Student: The target is chorismate mutase from Bacillota: MVIIAIRGATTCSANSKGSILEATTELLRAIITLNEVENTEIVSMLFTATPDITAAFPAQAARMIGLTDIPLMGAQELAVEGAPKLCIRVMLHTTQSKERSEVRHVYLNGTRVLRPDLVQKEARFEQD

The starting minibinder is: GRYDVKIDVDLDPNLTEKEVEAEIERISKAVKEAYKDDKNVDAVVLQFFYGDGYPPIVAFVKIR

Predicted complex (target, then binder):
């Protein structure tokens, strides 16, 4: 049995329950769609939110799209200067039979900005 | 049943950041219009490819 991880991030438009849950729902649906994840293949999901997100638990989005009986955990993201605001991240662990190079990590909205990816295209964000 | 669809889009790798943003907006709008009457599609997940070795840019287009 192989466990693989799928990462995702997004930003919400406001610190409100509606905005947080809509953004998180979109992120989860994108991850599931691009990676063709089945509910029964999901082991767990970890969610983080930046300190400016206080109006809802992003993990509730999983229940809204029918991902029940899956262990979920939430945590506050490290408050690093210059980091994106109103940012929600997810780490999804799955039993899919895939190579890590085949995994489609998903970055939407403010994390999708495209500016960091385009600017860093030659610098490689994977320097860690 | 209702479901989400994925579509891959190849962009000119020489576009500037501003041009990429404009193309994503234009294509997202066109996709929303193209699917607006399809009762089976809830959303379209777009992957924009713009160069080898770089992760695609992803957009979520809600159809409803």
């Amino acid at each position: 049995m192989v466990i693989i991880a799928i990462r995702g991030a997004t930003t919400c438009s406001a610190n409100s329950k509606g905005s947080i849950l809509e953004a998180t729902t979109e992120l989860l649906r994108a991850i599931i769609t691009l990676n063709e994840v089945e509910n029964t293949e999901i082991v767990s999901m970890l969610f983080t939110a930046t300190p400016d997100i206080t109006a809802a638990f992003p993990a509730q989005a999983a229940r809204m799209i029918g991902l029940t009986d899956i262990p979920l955990m939430g945590a506050q993201e490290l408050a690093v200067e210059g980091a994106p605001k109103l940012c929600i991240r997810v780490m999804l662990h799955t039993t899919q039979s895939k190579e890590r190079s085949e995994v489609r990590h998903v970055y939407l909205n403010g994390t999708r900005v495209l500016r960091p990816d385009l600017v860093q295209k030659e610098a490689r964000f994977e320097q860690d | 049943g209702r479901y989400d669809v994925k579509i891959d889009v190849d962009l000119d790798p020489n576009l500037t950041e501003k041009e990429v943003e404009a193309e994503i907006e234009r294509i997202s709008k066109a996709v929303k219009e193209a699917y607006k009457d399809d009762k089976n599609v809830d959303a379209v997940v777009l992957q924009f490819f713009y160069g080898d070795g770089y992760p695609p840019i992803v957009a979520f287009v809600k159809i409803r």

Tutor: Every structure and outcome here is a computed estimate, not a measurement.

Student: The first round puts glycine in place of the binder's Ala43, threonine in place of Val45 and tryptophan in place of Phe49. On the target, Ala43 grazes Arg29, Val45 rests against Ala30, Thr33 and Leu34, and Phe49 has no lasting contact. Better binder, worse or equivalent?

Tutor: Much worse, by prediction, with no reliable placement on the target. Threonine may be too polar for that helical patch, but the three effects can't be separated.

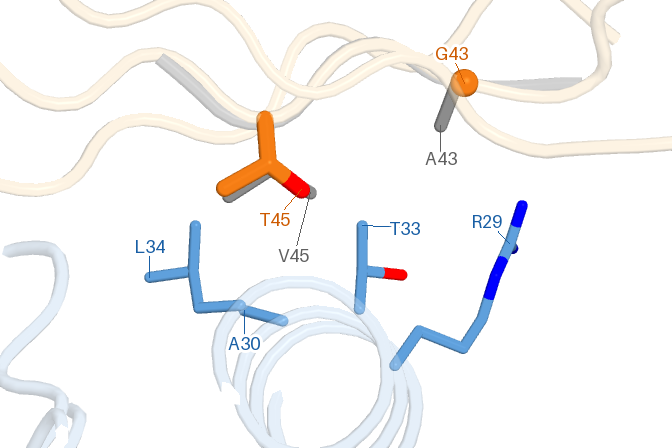
Thr45 and Gly43, overlaid on the parent's pose near target residues 29, 30, 33 and 34, with old side chains gray, new ones orange and the target's blue. Only one of the repeated predictions is pictured each time, with dashes for its possible hydrogen bonds; a bond that most other predictions lack is treated as absent in the text.

Student: Next come phenylalanine in place of Pro13, tryptophan in place of Phe49 and histidine in place of Phe60. Only Phe60 has steady partners, the target's Glu26 and Arg29. Which way does affinity shift?

Tutor: Likely far downward, and no convincing complex emerges. Histidine may cover those side chains' carbon stems less well, though it isn't tested alone.

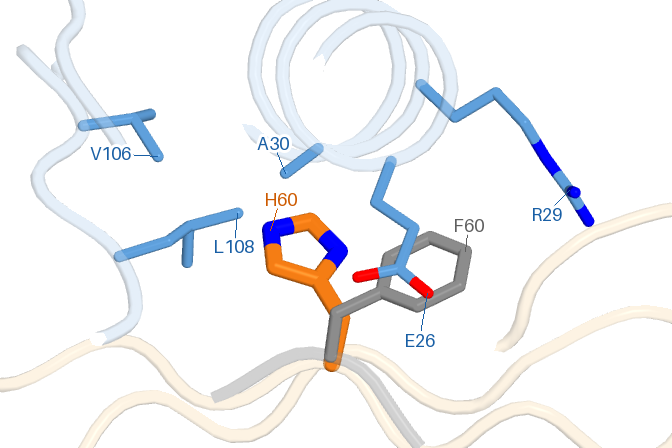
His60, overlaid on the parent's pose near target Glu26 and Arg29.

Student: Take proline in place of Lys6, tryptophan in place of Glu17 and glutamate in place of Lys18. Lys6 touches target Leu34, Glu17 brushes Leu114 and Arg115, and Lys18 has no regular partner. Upgrade or downgrade?

Tutor: A predicted upgrade, making this the parent. Pro6 meets target Thr33, Trp17 lies against Leu114, Arg115 and Pro116, and Glu18 stays clear. The large ring covering that target loop plausibly contributes.

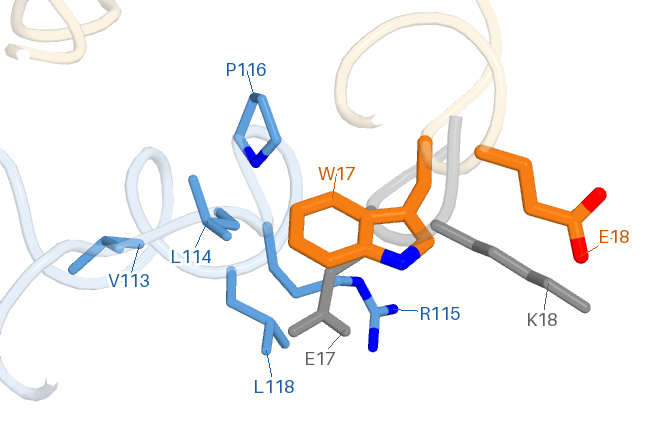
Trp17 and Glu18 near target Leu114, Arg115 and Pro116.

Student: Now leucine in place of Asp4, serine in place of Pro6 and asparagine in place of Gln47. Asp4 forms a salt bridge with target Arg29, Asp4 and Pro6 touch Thr33, and Gln47 touches Leu34. Does binding go down?

Tutor: Yes, steeply in the model, leaving no dependable pose. Leucine cannot pair with arginine's charge, which is one possible cause.

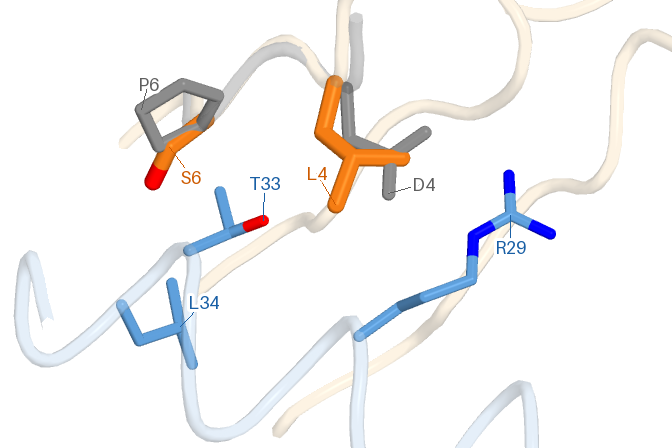
Leu4 and Ser6, overlaid on the parent's pose near target Arg29, Thr33 and Leu34.

Student: Consider glutamine in place of Glu21, leucine in place of Ile24 and leucine in place of Val58. Glu21 skims target Leu114, Ile24 stays clear, and Val58 nestles against Leu34, Val106 and Leu108. A stronger partner than the parent?

Tutor: No, a far weaker one is expected. Gln21 loses contact, Leu24 grazes target Arg112, and Leu58 keeps Leu34 and Val106 but loses Leu108. The binder shifts, gaining some contacts while leaving Pro116. Leucine may be too bulky at 58.

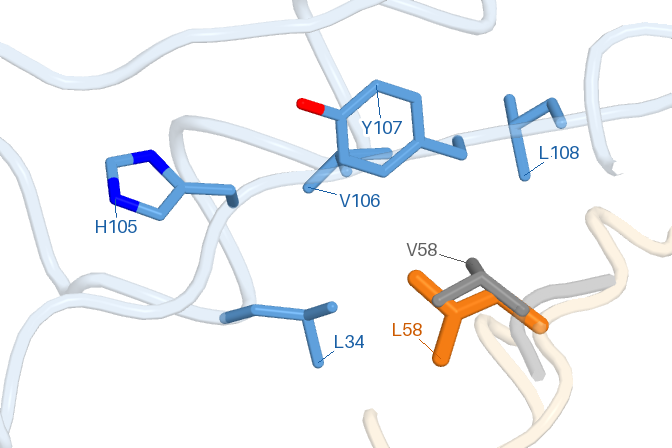
Leu58 near target Leu34, Val106 and Leu108.

Student: How does isoleucine in place of Gly51 look? That loop glycine has no steady target contact.

Tutor: Very poor; predicted binding deteriorates sharply. Ile51 finds no partner either, but the binder moves, and its Trp17 and Tyr50 leave target Pro116. The loop probably needs a backbone shape that glycine allows.

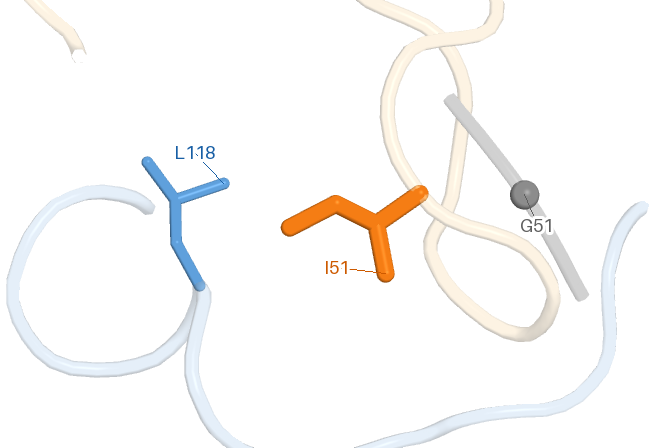
Ile51 with target Leu118.

Student: Evaluate threonine in place of Asp4, aspartate in place of Ala43 and arginine in place of Lys62. Asp4 pairs with target Arg29, Ala43 grazes it, and Lys62 pairs with Glu22.

Tutor: A much worse binder, as computed, with no trustworthy pose. Losing Asp4's charge is again a suspect, and an aspartate at 43 doesn't rescue the combination.

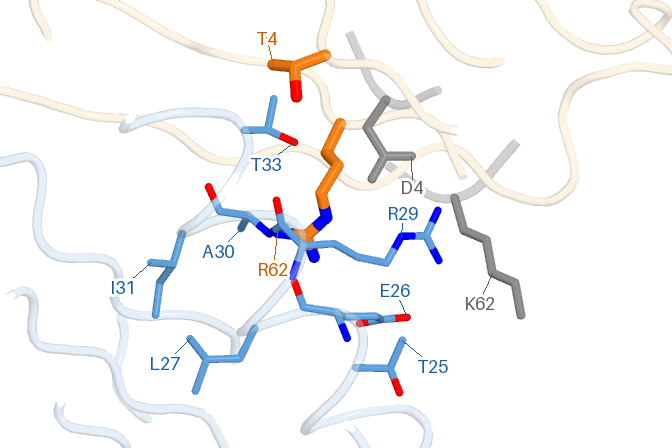
Thr4 and Arg62, overlaid on the parent's pose near target Glu26, Arg29 and Thr33.

Student: Predict the direction for arginine in place of Ala59, tryptophan in place of Phe60 and leucine in place of Lys62. These respectively brush target Arg112, lie on Glu26 and Arg29, and pair with Glu22.

Tutor: Affinity likely plunges, and the binder's position becomes uncertain. Repulsion from target Arg112, an oversized ring or the lost salt bridge could each contribute.

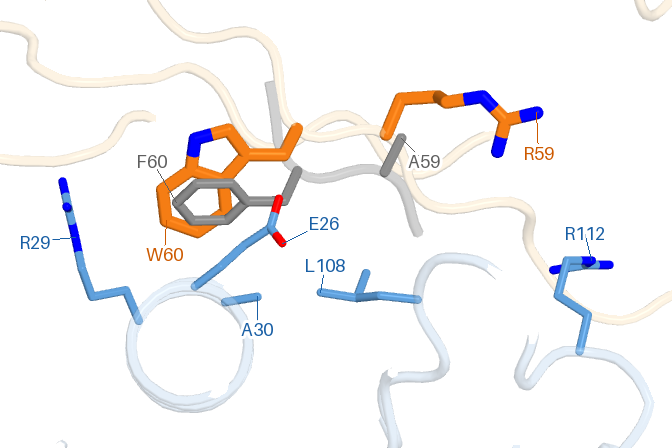
Trp60 and Arg59 near target Glu26, Arg29 and Arg112.

Student: What about histidine in place of Val5, glutamate in place of Asp42 and aspartate in place of Phe60? Val5 skims target Thr33, Asp42 skims Arg29, and Phe60 covers Glu26 and Arg29. Upgrade or downgrade?

Tutor: A large predicted downgrade, without a credible complex. Aspartate gives up the ring and may repel target Glu26.

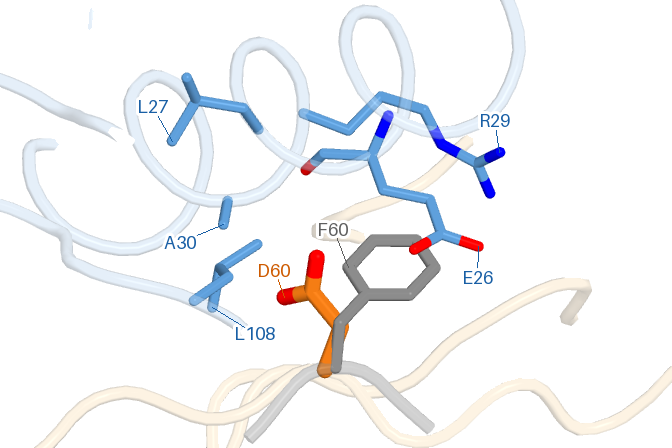
Asp60, overlaid on the parent's pose near target Glu26 and Arg29.

Student: With only leucine in place of Phe60, the ring on target Glu26 and Arg29, does binding drop?

Tutor: Yes, heavily, the model says. Leu60 keeps target Glu26 but loses Arg29. This isolates the position: hydrophobicity alone seems insufficient, perhaps because a flat ring spans both residues.

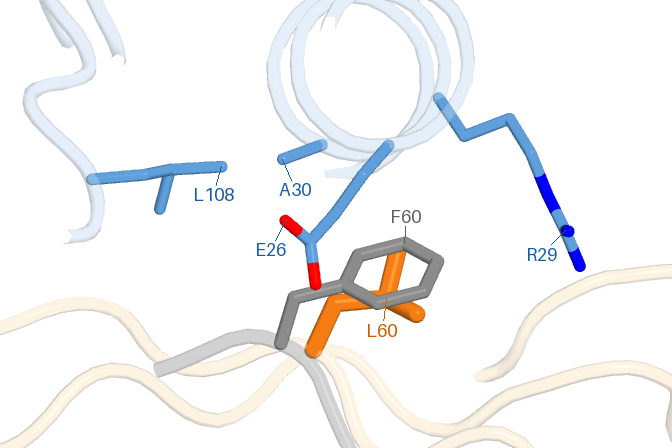
Leu60 near target Glu26 and Arg29.

Student: Do proline in place of Asp4, arginine in place of Ile24 and leucine in place of Gly53 make a stronger partner? Only Asp4 has steady contacts, with target Arg29 and Thr33.

Tutor: No, a weaker one by prediction. Pro4 touches target Arg29 without a salt bridge, Arg24 stays clear, and Leu53 grazes Leu118. The binder shifts off Pro116, while its Asp42 takes up Arg29, possibly cushioning the loss.

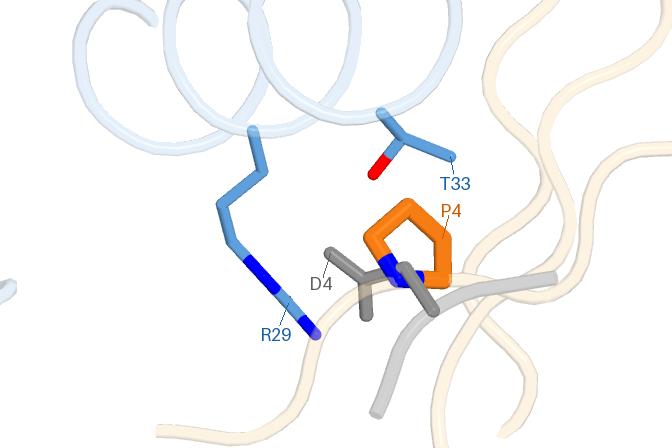
Pro4 near target Arg29 and Thr33.

Student: How do glutamate in place of Trp17, phenylalanine in place of Tyr50 and glycine in place of Val58 look? Trp17 covers target residues 114 to 116, Tyr50 touches Pro116, and Val58 meets Leu34, Val106 and Leu108.

Tutor: Promising: modelled binding improves, and this becomes the parent. Gly58 makes a backbone-to-backbone hydrogen bond with target Tyr107, Phe50 meets Arg115, and Glu17 sits near the like-charged Glu122. In the shifted pose, binder Asp8 and Glu21 gain salt bridges to target Arg104 and Arg112. Removing a side chain may let the strands approach, though glycine's share isn't isolated.

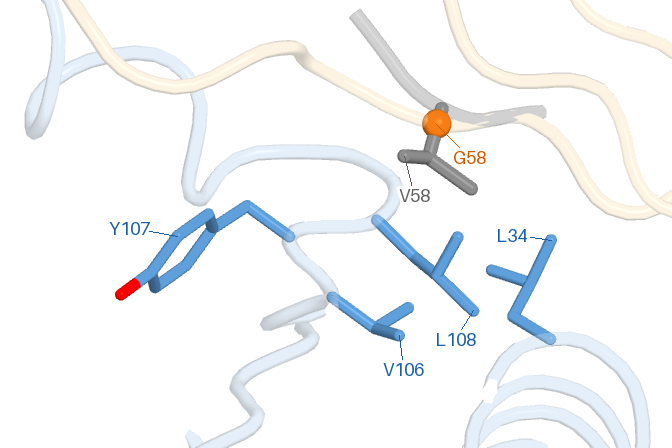
Gly58 near target Val106, Tyr107 and Leu108.

Student: Evaluate tryptophan in place of Phe49, valine in place of Phe50 and glutamate in place of Asp52. Phe49 brushes target Arg104, Phe50 touches Arg115, and Asp52 pairs with Arg115 near the like-charged Asp117.

Tutor: Roughly equivalent in the prediction, so the parent stays. Trp49 still brushes target Arg104, Val50 meets Pro116, and Glu52 disengages. As the binder shifts, new packing on Leu114 may offset the lost salt bridges to Arg112 and Arg115.

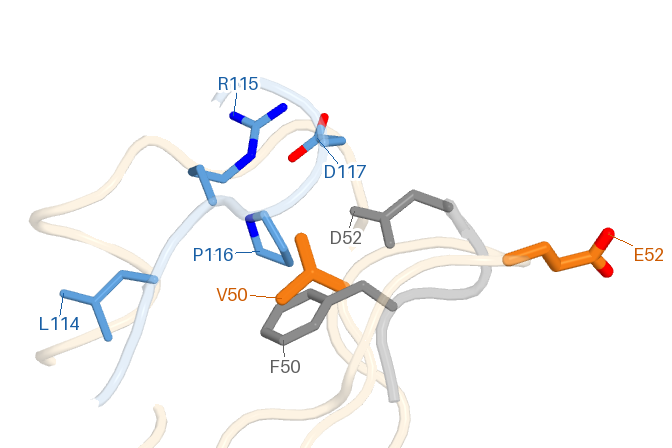
Val50 and Glu52 near target Arg115, Pro116 and Asp117.

Student: Which way does valine in place of Ile57 move affinity? This strand residue leans on target Arg112 and Arg115.

Tutor: Likely upward, and it is carried forward. Val57 keeps only Arg112. The binder resettles, and its Pro13 loses a hydrogen bond to target Lys121, but its Asp52 no longer crowds target Asp117. The smaller side chain may permit that relief.

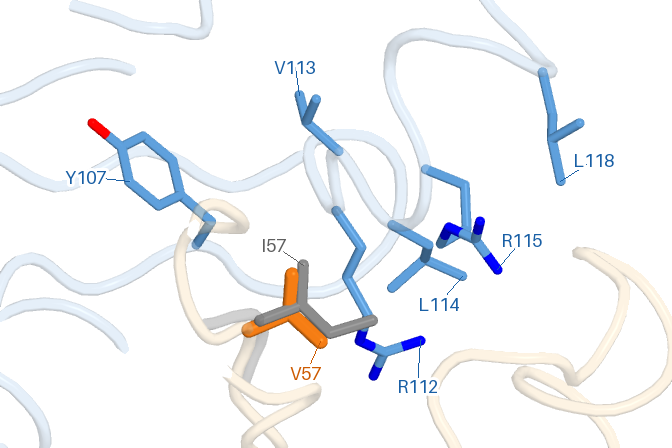
Val57 near target Arg112 and Arg115.

Student: Are methionine in place of Asp4, aspartate in place of Glu17 and arginine in place of Ala43 an upgrade or a downgrade? Asp4 pairs with target Arg29, Ala43 grazes it, and Glu17 skims Leu114.

Tutor: A severe computed downgrade, with no reliable placement. Removing an acid and adding a base beside target Arg29 plausibly turns attraction into repulsion.

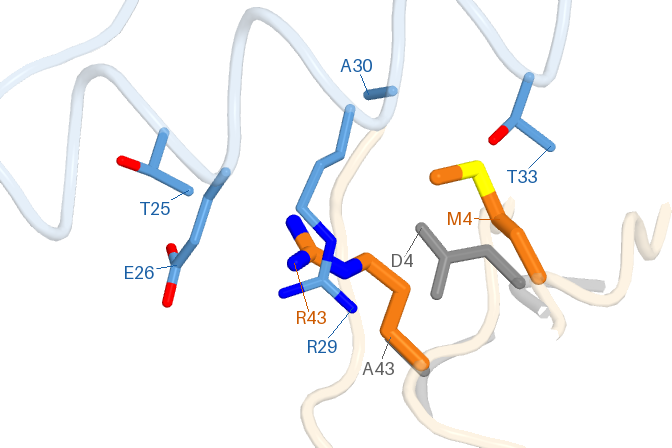
Met4 and Arg43, overlaid on the parent's pose near target Arg29 and Thr33.

Student: After serine in place of Pro6, which rests on target Thr33, does binding fall?

Tutor: No, it is expected to stay about level, and proline remains. Ser6 only brushes target Thr33 and Leu34, suggesting that this packing matters little.

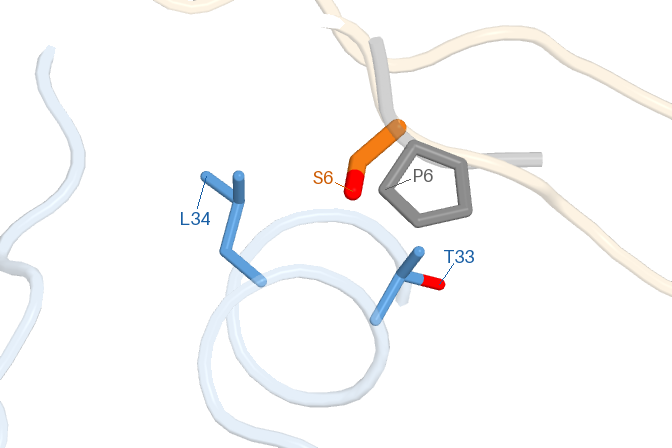
Ser6 near target Thr33 and Leu34.

Student: Take threonine in place of Asp8, serine in place of Asn14 and aspartate in place of Glu21. Asp8 pairs with target Arg104, Asn14 stays clear, and Glu21 pairs with Arg112 while touching Leu114. A stronger partner?

Tutor: No, a weaker one in the model. Thr8 and Ser14 make no steady contact, and the shorter Asp21 scarcely reaches target Arg112. Two lost salt bridges probably outweigh new packing elsewhere on Arg104 and Pro116.

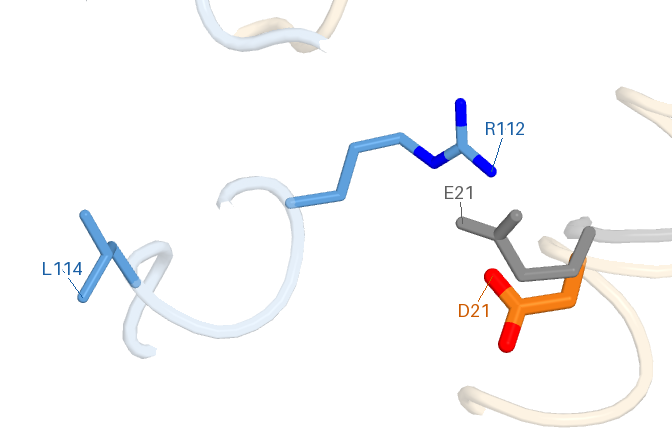
Asp21 near target Arg112 and Leu114.

Student: How do glutamate in place of Asp4, glycine in place of Asp8 and proline in place of Val57 look? They currently engage target Arg29, Arg104 and Arg112, respectively.

Tutor: Very poor; predicted binding collapses, and no convincing pose remains. Position 4 keeps its charge, but glycine removes another, and proline may distort the strand beside binder Gly58.

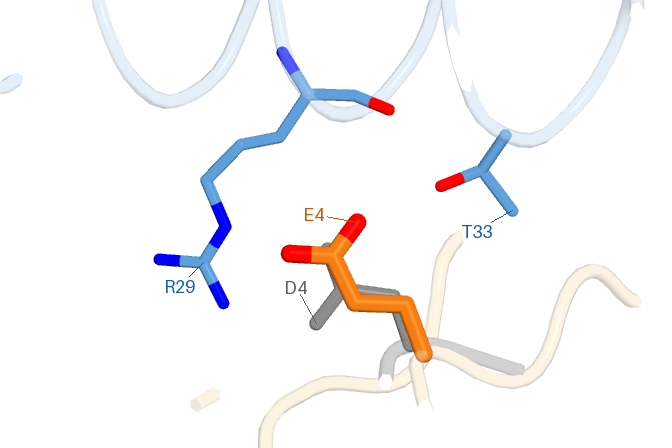
Glu4, overlaid on the parent's pose near target Arg29 and Thr33.

Student: Evaluate leucine in place of Tyr54, a loop residue lying on target Pro116 and Asp117.

Tutor: About equivalent, as computed, so tyrosine stays. Leu54 meets target Asp117 and Leu118, and binder Val57 picks up Arg115, apparently an even trade.

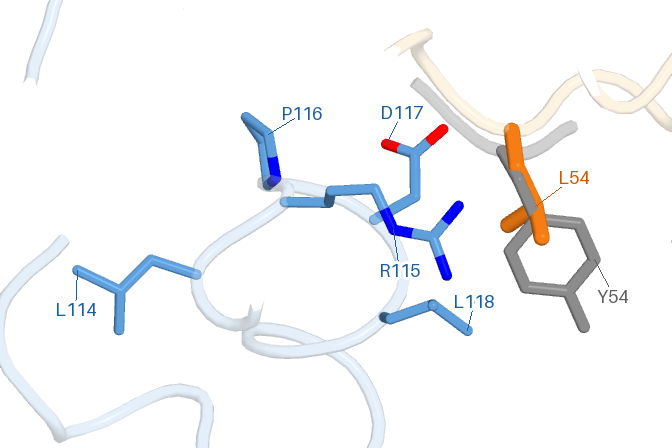
Leu54 near target Pro116, Asp117 and Leu118.

Student: Which design is best overall, and what does this target want?

Tutor: The one from the Val57 round, predicted to bind far better than the start, with a confidently modelled interface: GRYDVPIDVDLDPNLTEEEVEAEIERISKAVKEAYKDDKNVDAVVLQFFFGDGYPPVGAFVKIR

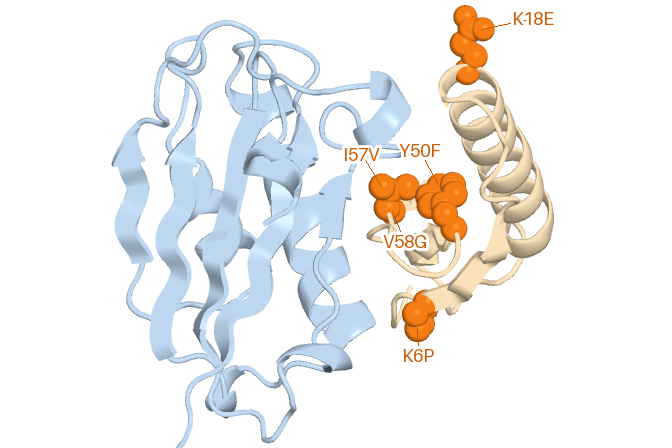
The final complex, with the target pale blue, the binder pale orange and changed side chains as orange spheres.

Tutor: The predictions favor acids facing three target arginines: Asp4 at Arg29, Asp8 at Arg104 and the longer Glu21 at Arg112, although none is tested alone. Along the target's helix, they favor Phe60's ring across Glu26 and Arg29, with nonpolar Val45 and the neighboring Gln47 against Leu34. They also favor small side chains on the binder's third strand, with Val57 against target Arg112 and Gly58 bonding to Tyr107's backbone.

Binder positions 6 and 54 tolerate the alternatives tried. The predictions argue against losing those acids, adding positive charge near the target's arginines, replacing Phe60, enlarging position 58, or putting a bulky residue in place of Gly51, even though it makes no steady contact.